A methionine, with aromatic side chains of the binder gathered around it, marks our site on the transcriptional regulator BetI from Corynebacterium. The surface is largely helical, mixing hydrophobic and charged residues.

Here is the target: MRSDALRRRQAILAAARTVFAHGPDSGTLEEVARVAKVGIATVYRNFKDKDALLIATLDELLARIVDVQSTALKRFADRPETALSLYAHDLINLGLAPLIVNADDARVQDLMPHYEEVRDQLTTNNREIIALAKQHDLVRRDITSLFFISGLIQSARPPAQTILPPIADLEHQMVDVFLAGLTP

And here is our starting minibinder, 70 residues long: MNKYSLGFVMFVFWLFILDDPDVDVDFDSPEEMADYYKDFFKDNFGVDFDEDNKEIVMKYFTYFFDLRNR

Computed backbone of the complex, before any changes:
């Protein structure tokens, strides 16, 4: 059974998202191995170098966004009244930040042209989701994709201060408040 | 200054914002495009375009400008 090899590969990818959250220079493959709880040899067996690991994590992130969008489009066809809220929460749950945050911009920019086809799919899907939300009166007609995405990111932003007691699930609660403000 | 890196917000911009049909502006250059969006990045994500990151920002907007004008 290949389940243990697949599980270790997934653990390495998840660890990479954490270790390289501040860019490709913010960590090492040794740190990835430590966080993933695998030997360094296992990391090299799966990814020949840091660049190969970063490409694989970007591939996975883009595929996960497409999956979230596909799910949202199906929900609009089936139960539109909750589809937008579930889309917003699924996007926040992806944790879009880690690998792209403060990445080496020359490297990130070199990679973007290689993903233009999947990016075109993502932008088309997002446009369709927003149009469906408007058709079902889930958001006002003047709401733009720009405002929707910006609002989600700001709503899910961790508090800057640490003196307040933590509030469980605060980011998802703030997303609910934001979405309520978008309704006609 | 902010909790979001330049790379993160550029990636979000590239995926979700660049082709927003509600932005009906034709740009003559990458510089004009960057100037148009700079207050958006500052106001919404706390990311400033400054002399320290100008080279990196202009590499992104050169690519975005070319992509939008295809």
């Amino acid at each position: 059974m290949r389940s243990d090899a697949l599980r270790r590969r997934q653990a390495i990818l998840a660890a990479a998202r954490t270790v390289f959250a501040h860019g490709p220079d913010s960590g090492t493959l040794e740190e990835v191995a430590r966080v993933a709880k695998v030997g360094i040899a296992t990391v090299y067996r799966n990814f020949k170098d840091k660049d190969a690991l970063l490409i694989a994590t970007l591939d996975e992130l883009l595929a996960r966004i497409v999956d979230v969008q596909s799910t949202a489009l199906k929900r609009f066809a089936d139960r539109p009244e909750t589809a937008l809220s579930l889309y917003a929460h699924d996007l926040i749950n992806l944790g879009l930040a880690p690998l792209i945050v403060n990445a080496d911009d020359a490297r990130v920019q070199d990679l973007m042209p290689h993903y233009e086809e999947v990016r075109d799919q993502l932008t088309t899907n997002n446009r369709e989701i927003i149009a469906l939300a408007k058709q079902h009166d889930l958001v006002r007609r003047d709401i733009t994709s720009l405002f929707f995405i910006s609002g989600l990111i700001q709503s899910a932003r961790p508090p800057a201060q640490t003196i307040l007691p933590p509030i469980a699930d605060l980011e998802h609660q703030m997303v609910d408040v934001f979405l309520a403000g978008l309704t006609p | 200054m902010n909790k979001y890196s330049l790379g993160f917000v550029m990636f979000v911009f590239w995926l979700f914002i660049l082709d927003d049909p509600d932005v009906d502006v034709d740009f003559d250059s990458p510089e004009e495009m960057a100037d148009y969006y700079k207050d958006f990045f500052k106001d919404n994500f706390g990311v400033d375009f400054d002399e320290d990151n100008k080279e990196i920002v202009m590499k992104y907007f050169t690519y975005f400008f070319d992509l939008r004008n295809r």

Every structure and outcome you will meet is a computer prediction, not a laboratory measurement. Mutations are always in the binder, and the residues they contact belong to the target.

We begin in helix 1 with F8->L and M10->R. F8 rests against target A97, V101 and I153, while M10 only grazes that methionine, M112. The variant is predicted to bind far more weakly, and cannot be placed reliably. Losing the ring may be costly, but so may adding the charge.

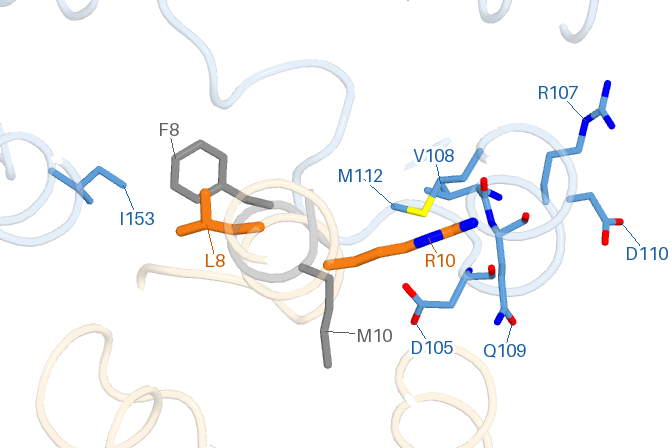
F8->L and M10->R laid onto the earlier pose near target V108, M112 and I153, with old side chains gray, new ones orange and target residues blue. Here and below, any dashes link polar atoms that lie close in one sampled model; a bond that most other predictions lack is treated as absent in the text.

Next come F45->L and Y63->E. F45, in helix 2, touches target S150 and I153; Y63, in helix 3, covers M112 and P113 and hydrogen-bonds to E116. The modelled interaction gets weaker. Leucine retains only I153, and glutamate merely brushes Q109, probably a poor substitute for a ring beside an acidic residue.

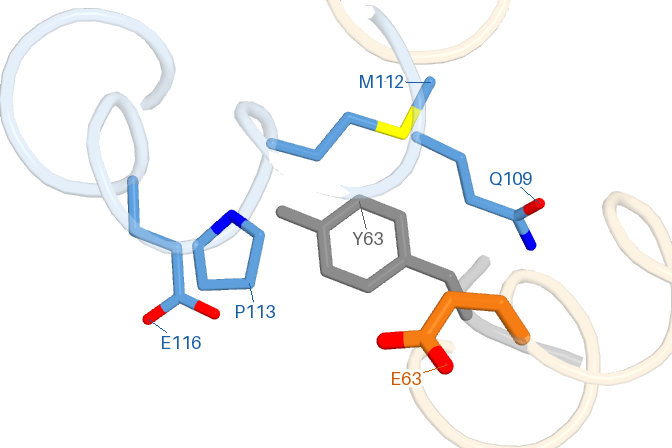
Y63->E with target Q109, M112, P113 and E116.

Now pair Y63->W with F16->N, replacing a helix 1 ring that lies against target N126 and I149. The predicted loss is large, and no dependable pose emerges. Asparagine may be too small and polar here, though tryptophan's bulk could also matter.

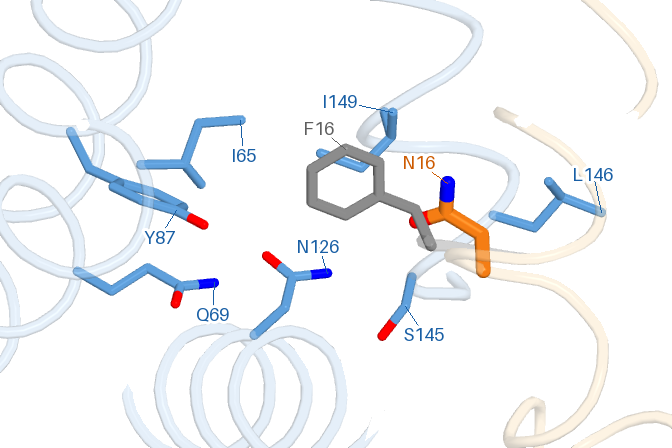
F16->N with target I65, N126 and I149.

Consider V12->I and P21->E. V12 meets target I153 from helix 1, and the loop proline scarcely reaches R127. This variant scores level with the start. The pose shifts: glutamate forms a salt bridge with R127, but isoleucine has no consistent partner, so the effects may cancel.

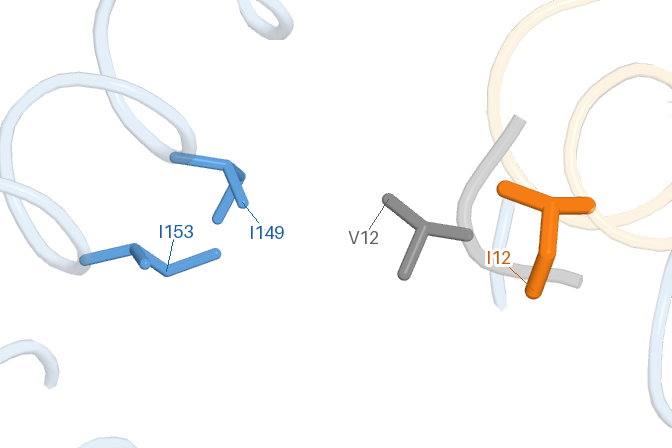
V12->I with target I149 and I153.

K3->Y and I17->K alter a loop residue skimming target R157 and a helix 1 residue touching L146. Predicted binding hardly moves. Tyrosine settles against R157, and lysine still reaches L146, suggesting that this contact does not require isoleucine.

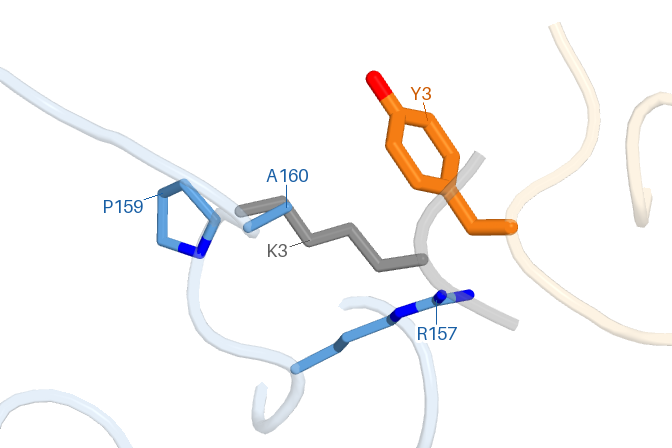
K3->Y with target R157, P159 and A160.

Take Y4->F and W14->F. Y4, in the opening loop, touches target R157 and hydrogen-bonds to the I153 backbone; W14, in helix 1, lies across M112, Y115 and R119. The modelled interaction is essentially unchanged. F4 loses the hydrogen bond and finds P98, while F14 adds E116 but drops a backbone bond to R119, perhaps an even trade.

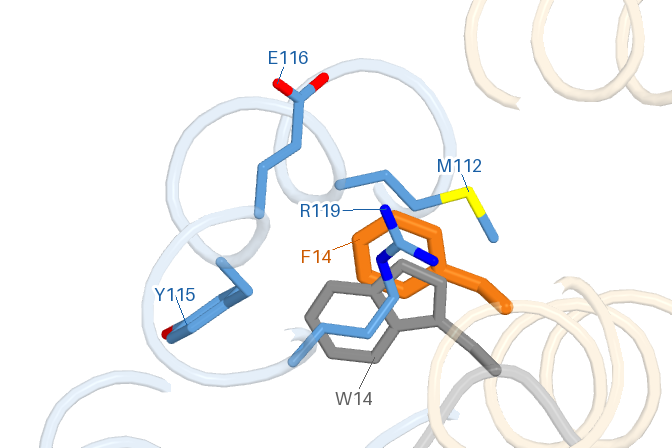
W14->F with target M112, Y115, E116 and R119.

With F8->I and Y63->H, we revisit the rings facing target I153 and M112, respectively. The variant scores far below the start. Its placement is too uncertain for contacts to explain why, although both mutations shrink a hydrophobic surface.

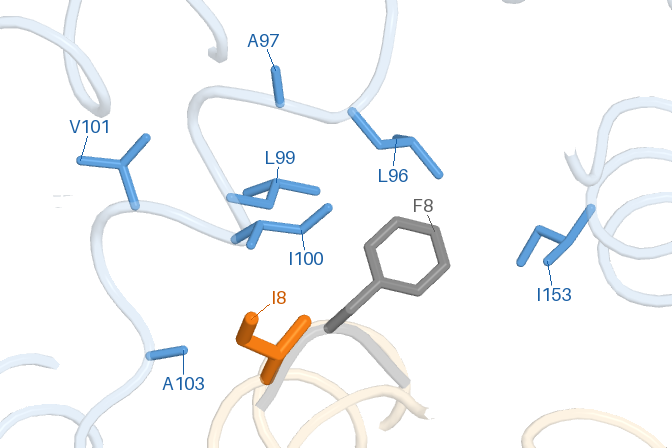
F8->I with target A97, I100, V101 and I153.

Now combine W14->F, over target M112, Y115 and R119, with I17->S, beside L146. This variant is predicted to bind more tightly and becomes the running best. F14 again adds E116, serine keeps L146, and binder F11 gains V108 and M112. Smaller side chains may let helix 1 settle better, but similar contacts appear in neutral variants, and neither mutation is tested alone.

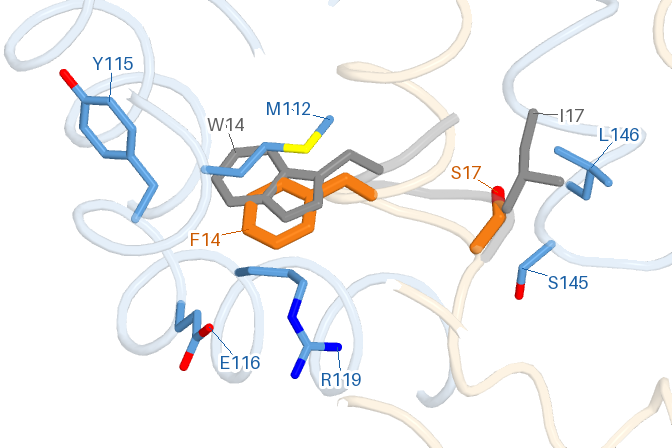
W14->F and I17->S with target M112, Y115, E116, R119 and L146.

Carrying both forward, we add F8->T and F40->Y. F8 now touches target I100 and I153, and F40, in helix 2, touches L146 and S150. The prediction is a tie, so neither is kept. The new hydroxyls make hydrogen bonds, threonine to the V101 backbone and tyrosine to S150 and the L146 backbone, possibly offsetting lost packing.

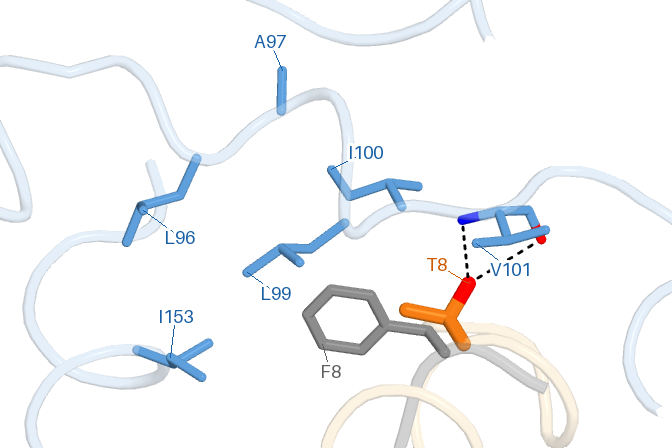
F8->T with target I100, V101 and I153.

Then come D22->W and I56->Q. The loop aspartate touches target T144 and forms a salt bridge with K134; I56, in helix 3, meets D105. The variant outperforms the running best in silico, and both mutations stay. Tryptophan spreads across R127, I130, A131, K134 and T144, glutamine remains against D105, and binder D20 gains a hydrogen bond to S145. Broad packing plausibly outweighs the salt bridge, though glutamine may contribute too.

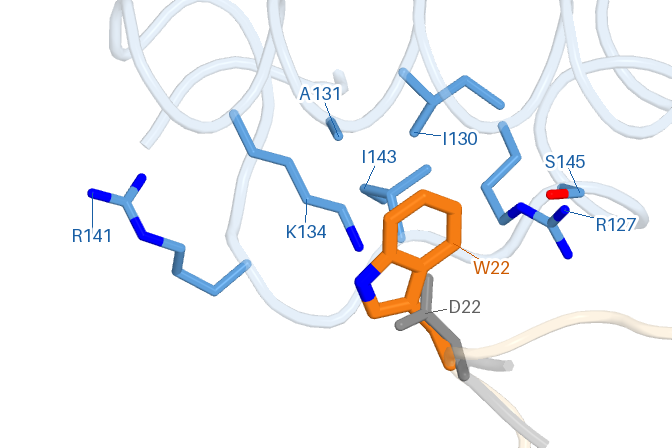
D22->W with target R127, I130, A131 and K134.

On this new background we try F40->Y and F64->Y. F40 sits against target L146, F147 and S150, and F64, in helix 3, against M112. The modelled interaction gets much weaker. Y64 keeps M112 and Y40 bonds to S150, but Y40 loses F147, and binder W22 leaves R127 and I130. The added hydroxyls may nudge the binder out of position.

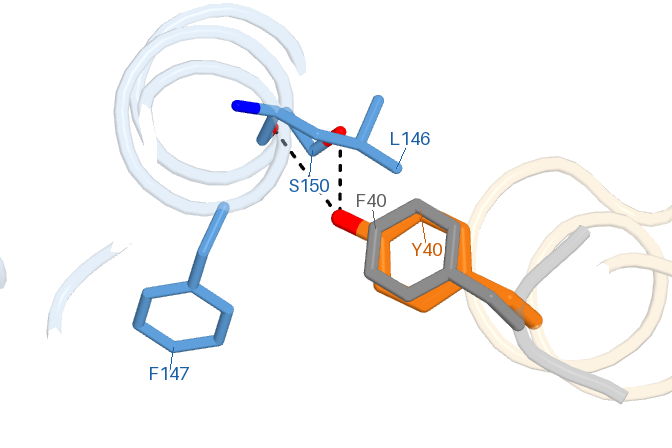
F40->Y with target L146, F147 and S150.

Suppose F40->Y comes instead with Y60->F. In helix 3, Y60 hydrogen-bonds to target D105 and touches V108, Q109 and M112. We see another large predicted loss. F60 retains only M112, and binder D19 loses its salt bridge to R119. It is tempting to blame Y40, but it also appears in an earlier tie, so its partner mutation or the background probably matters.

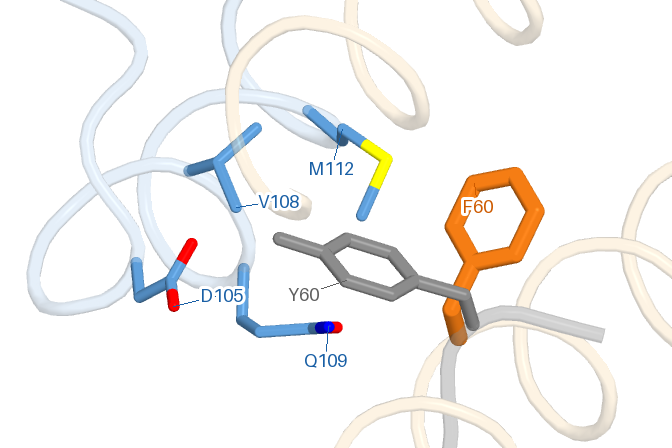
Y60->F with target D105, V108, Q109 and M112.

N2->K and D50->T change loop residues with no lasting hold on the target. Predicted binding stays about the same, and the running best stands. Lysine approaches the like-charged R157 and threonine stays unengaged, consistent with both positions being peripheral.

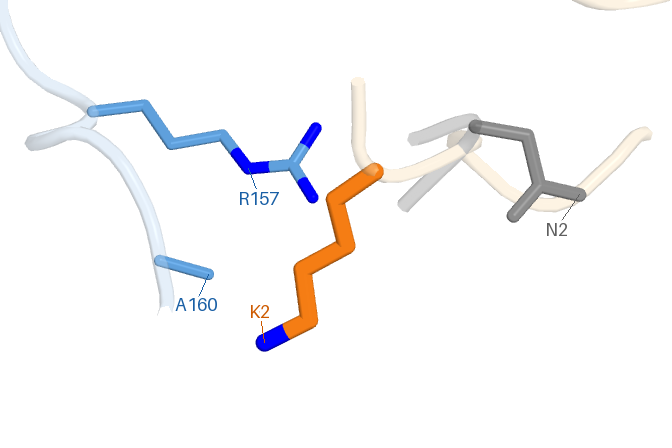
N2->K with target R157 and A160.

Back in helix 1 are F8->I and F14->Y. F8 now nestles among target L99, I100, A103 and I153, while F14 spans M112, Y115, E116 and R119. The variant underperforms in silico. Isoleucine keeps only A103; tyrosine hydrogen-bonds to the M112 and E116 backbones but loses Y115. The new bonds apparently fail to repay the lost packing.

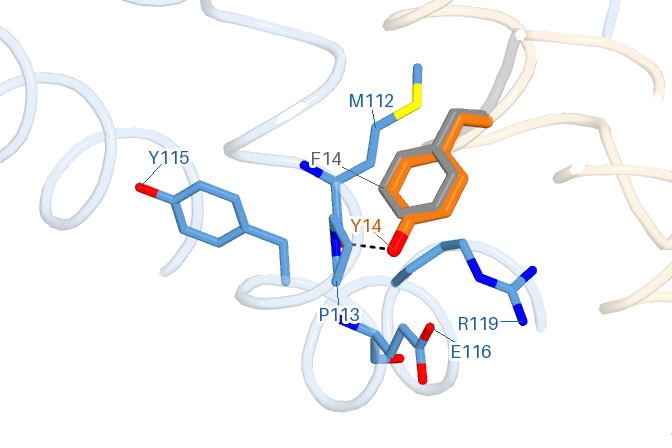
F14->Y with target M112, Y115, E116 and R119.

What about Y4->E and F16->S? Y4 leans on target I153 and R157, and F16 on I65, L122 and I149. Predicted binding is far weaker, with no trustworthy pose to inspect. Both polar replacements of F16 thus accompany large losses, suggesting that its neighbours need a hydrophobic partner, although neither comes alone.

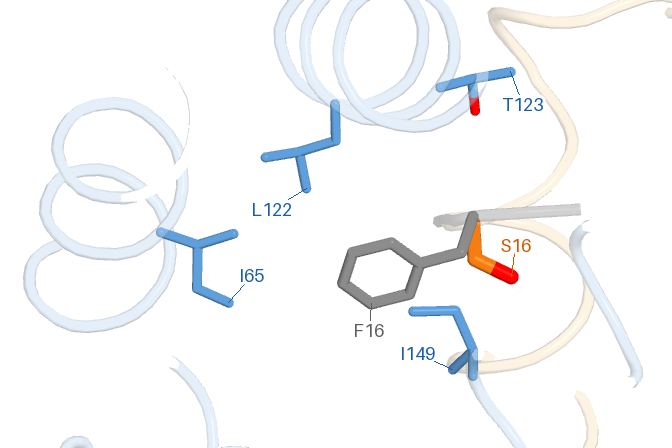
F16->S laid onto the earlier pose, with target I65, L122, T123 and I149.

D19->E and D20->E each lengthen a loop side chain by one carbon. D19 pairs with target R119, and D20 hydrogen-bonds to S145 and the L146 backbone. This scores below the running best. E19 gives up its salt bridge, and E20 trades its hydrogen bonds for a bridge to R127. Since charge is conserved, reach seems to matter.

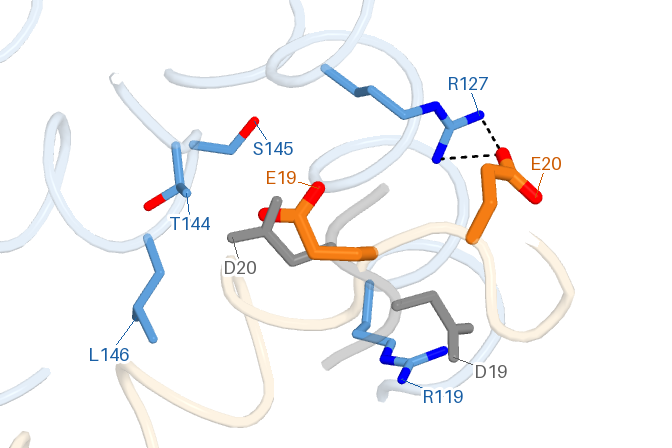
D19->E and D20->E with target R119, R127, S145 and L146.

S17->P and W22->E replace the serine beside target L146 and the ring covering the patch around I130. The modelled interaction weakens. Proline contacts R119 and T123 instead, while glutamate makes only a salt bridge with K134. Lost ring packing is a likely cause, and proline may also distort helix 1.

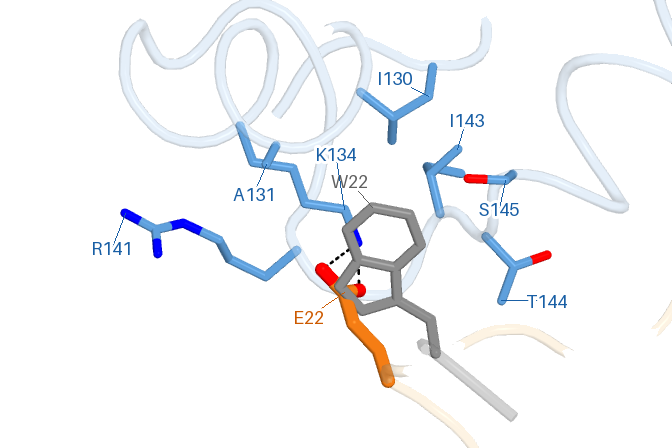
W22->E with target I130, A131, K134 and T144.

In D20->T and F40->I, we change the aspartate bonded to target S145 and the ring against L146, F147 and S150. The result is a predicted loss. Threonine finds no stable partner, isoleucine only skims L146, and binder W22 slips off I130 and A131. Both branched replacements may fit this stretch poorly.

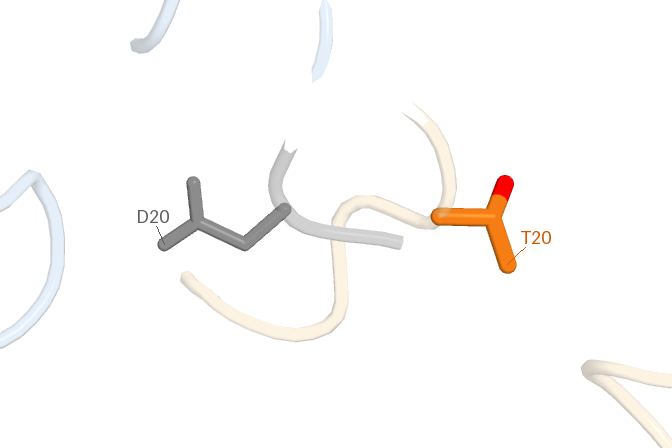
D20->T, with the old binder laid onto the new pose and no target residue near enough to draw.

The best design overall therefore carries W14->F, I17->S, D22->W and I56->Q, and is predicted to bind far more tightly than the start, with a confidently modelled interface.

Here is its sequence: MNKYSLGFVMFVFFLFSLDDPWVDVDFDSPEEMADYYKDFFKDNFGVDFDEDNKEQVMKYFTYFFDLRNR

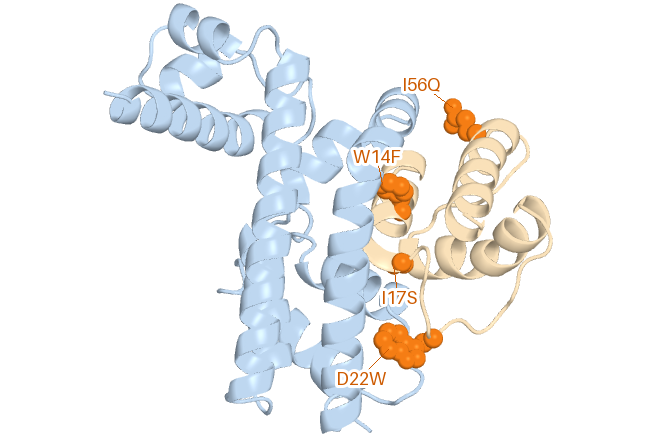
The whole final complex, with the target pale blue, the binder pale orange and the mutated side chains as orange spheres.

So what does this target want? The predictions favor a hydrophobic face on binder helix 1: F8 near target I100, F11 and F14 near M112 and Y115, and L15 and F16 near L122. In the following loop, they favor short acids, D19 for target R119 and D20 for S145, then a broad ring, W22, over I130 and A131. Binder F40 covers target L146 and F147, while Y60, Y63 and F64 surround M112, the tyrosines bonding to D105 and E116. Binder positions 17 and 56 accept polar side chains.

Because the mutations come in pairs, single-position lessons remain inferences. Still, the predictions argue against making position 16 polar, lengthening the loop acids, replacing Y63, or giving up close aromatic packing for an extra hydrogen bond or salt bridge.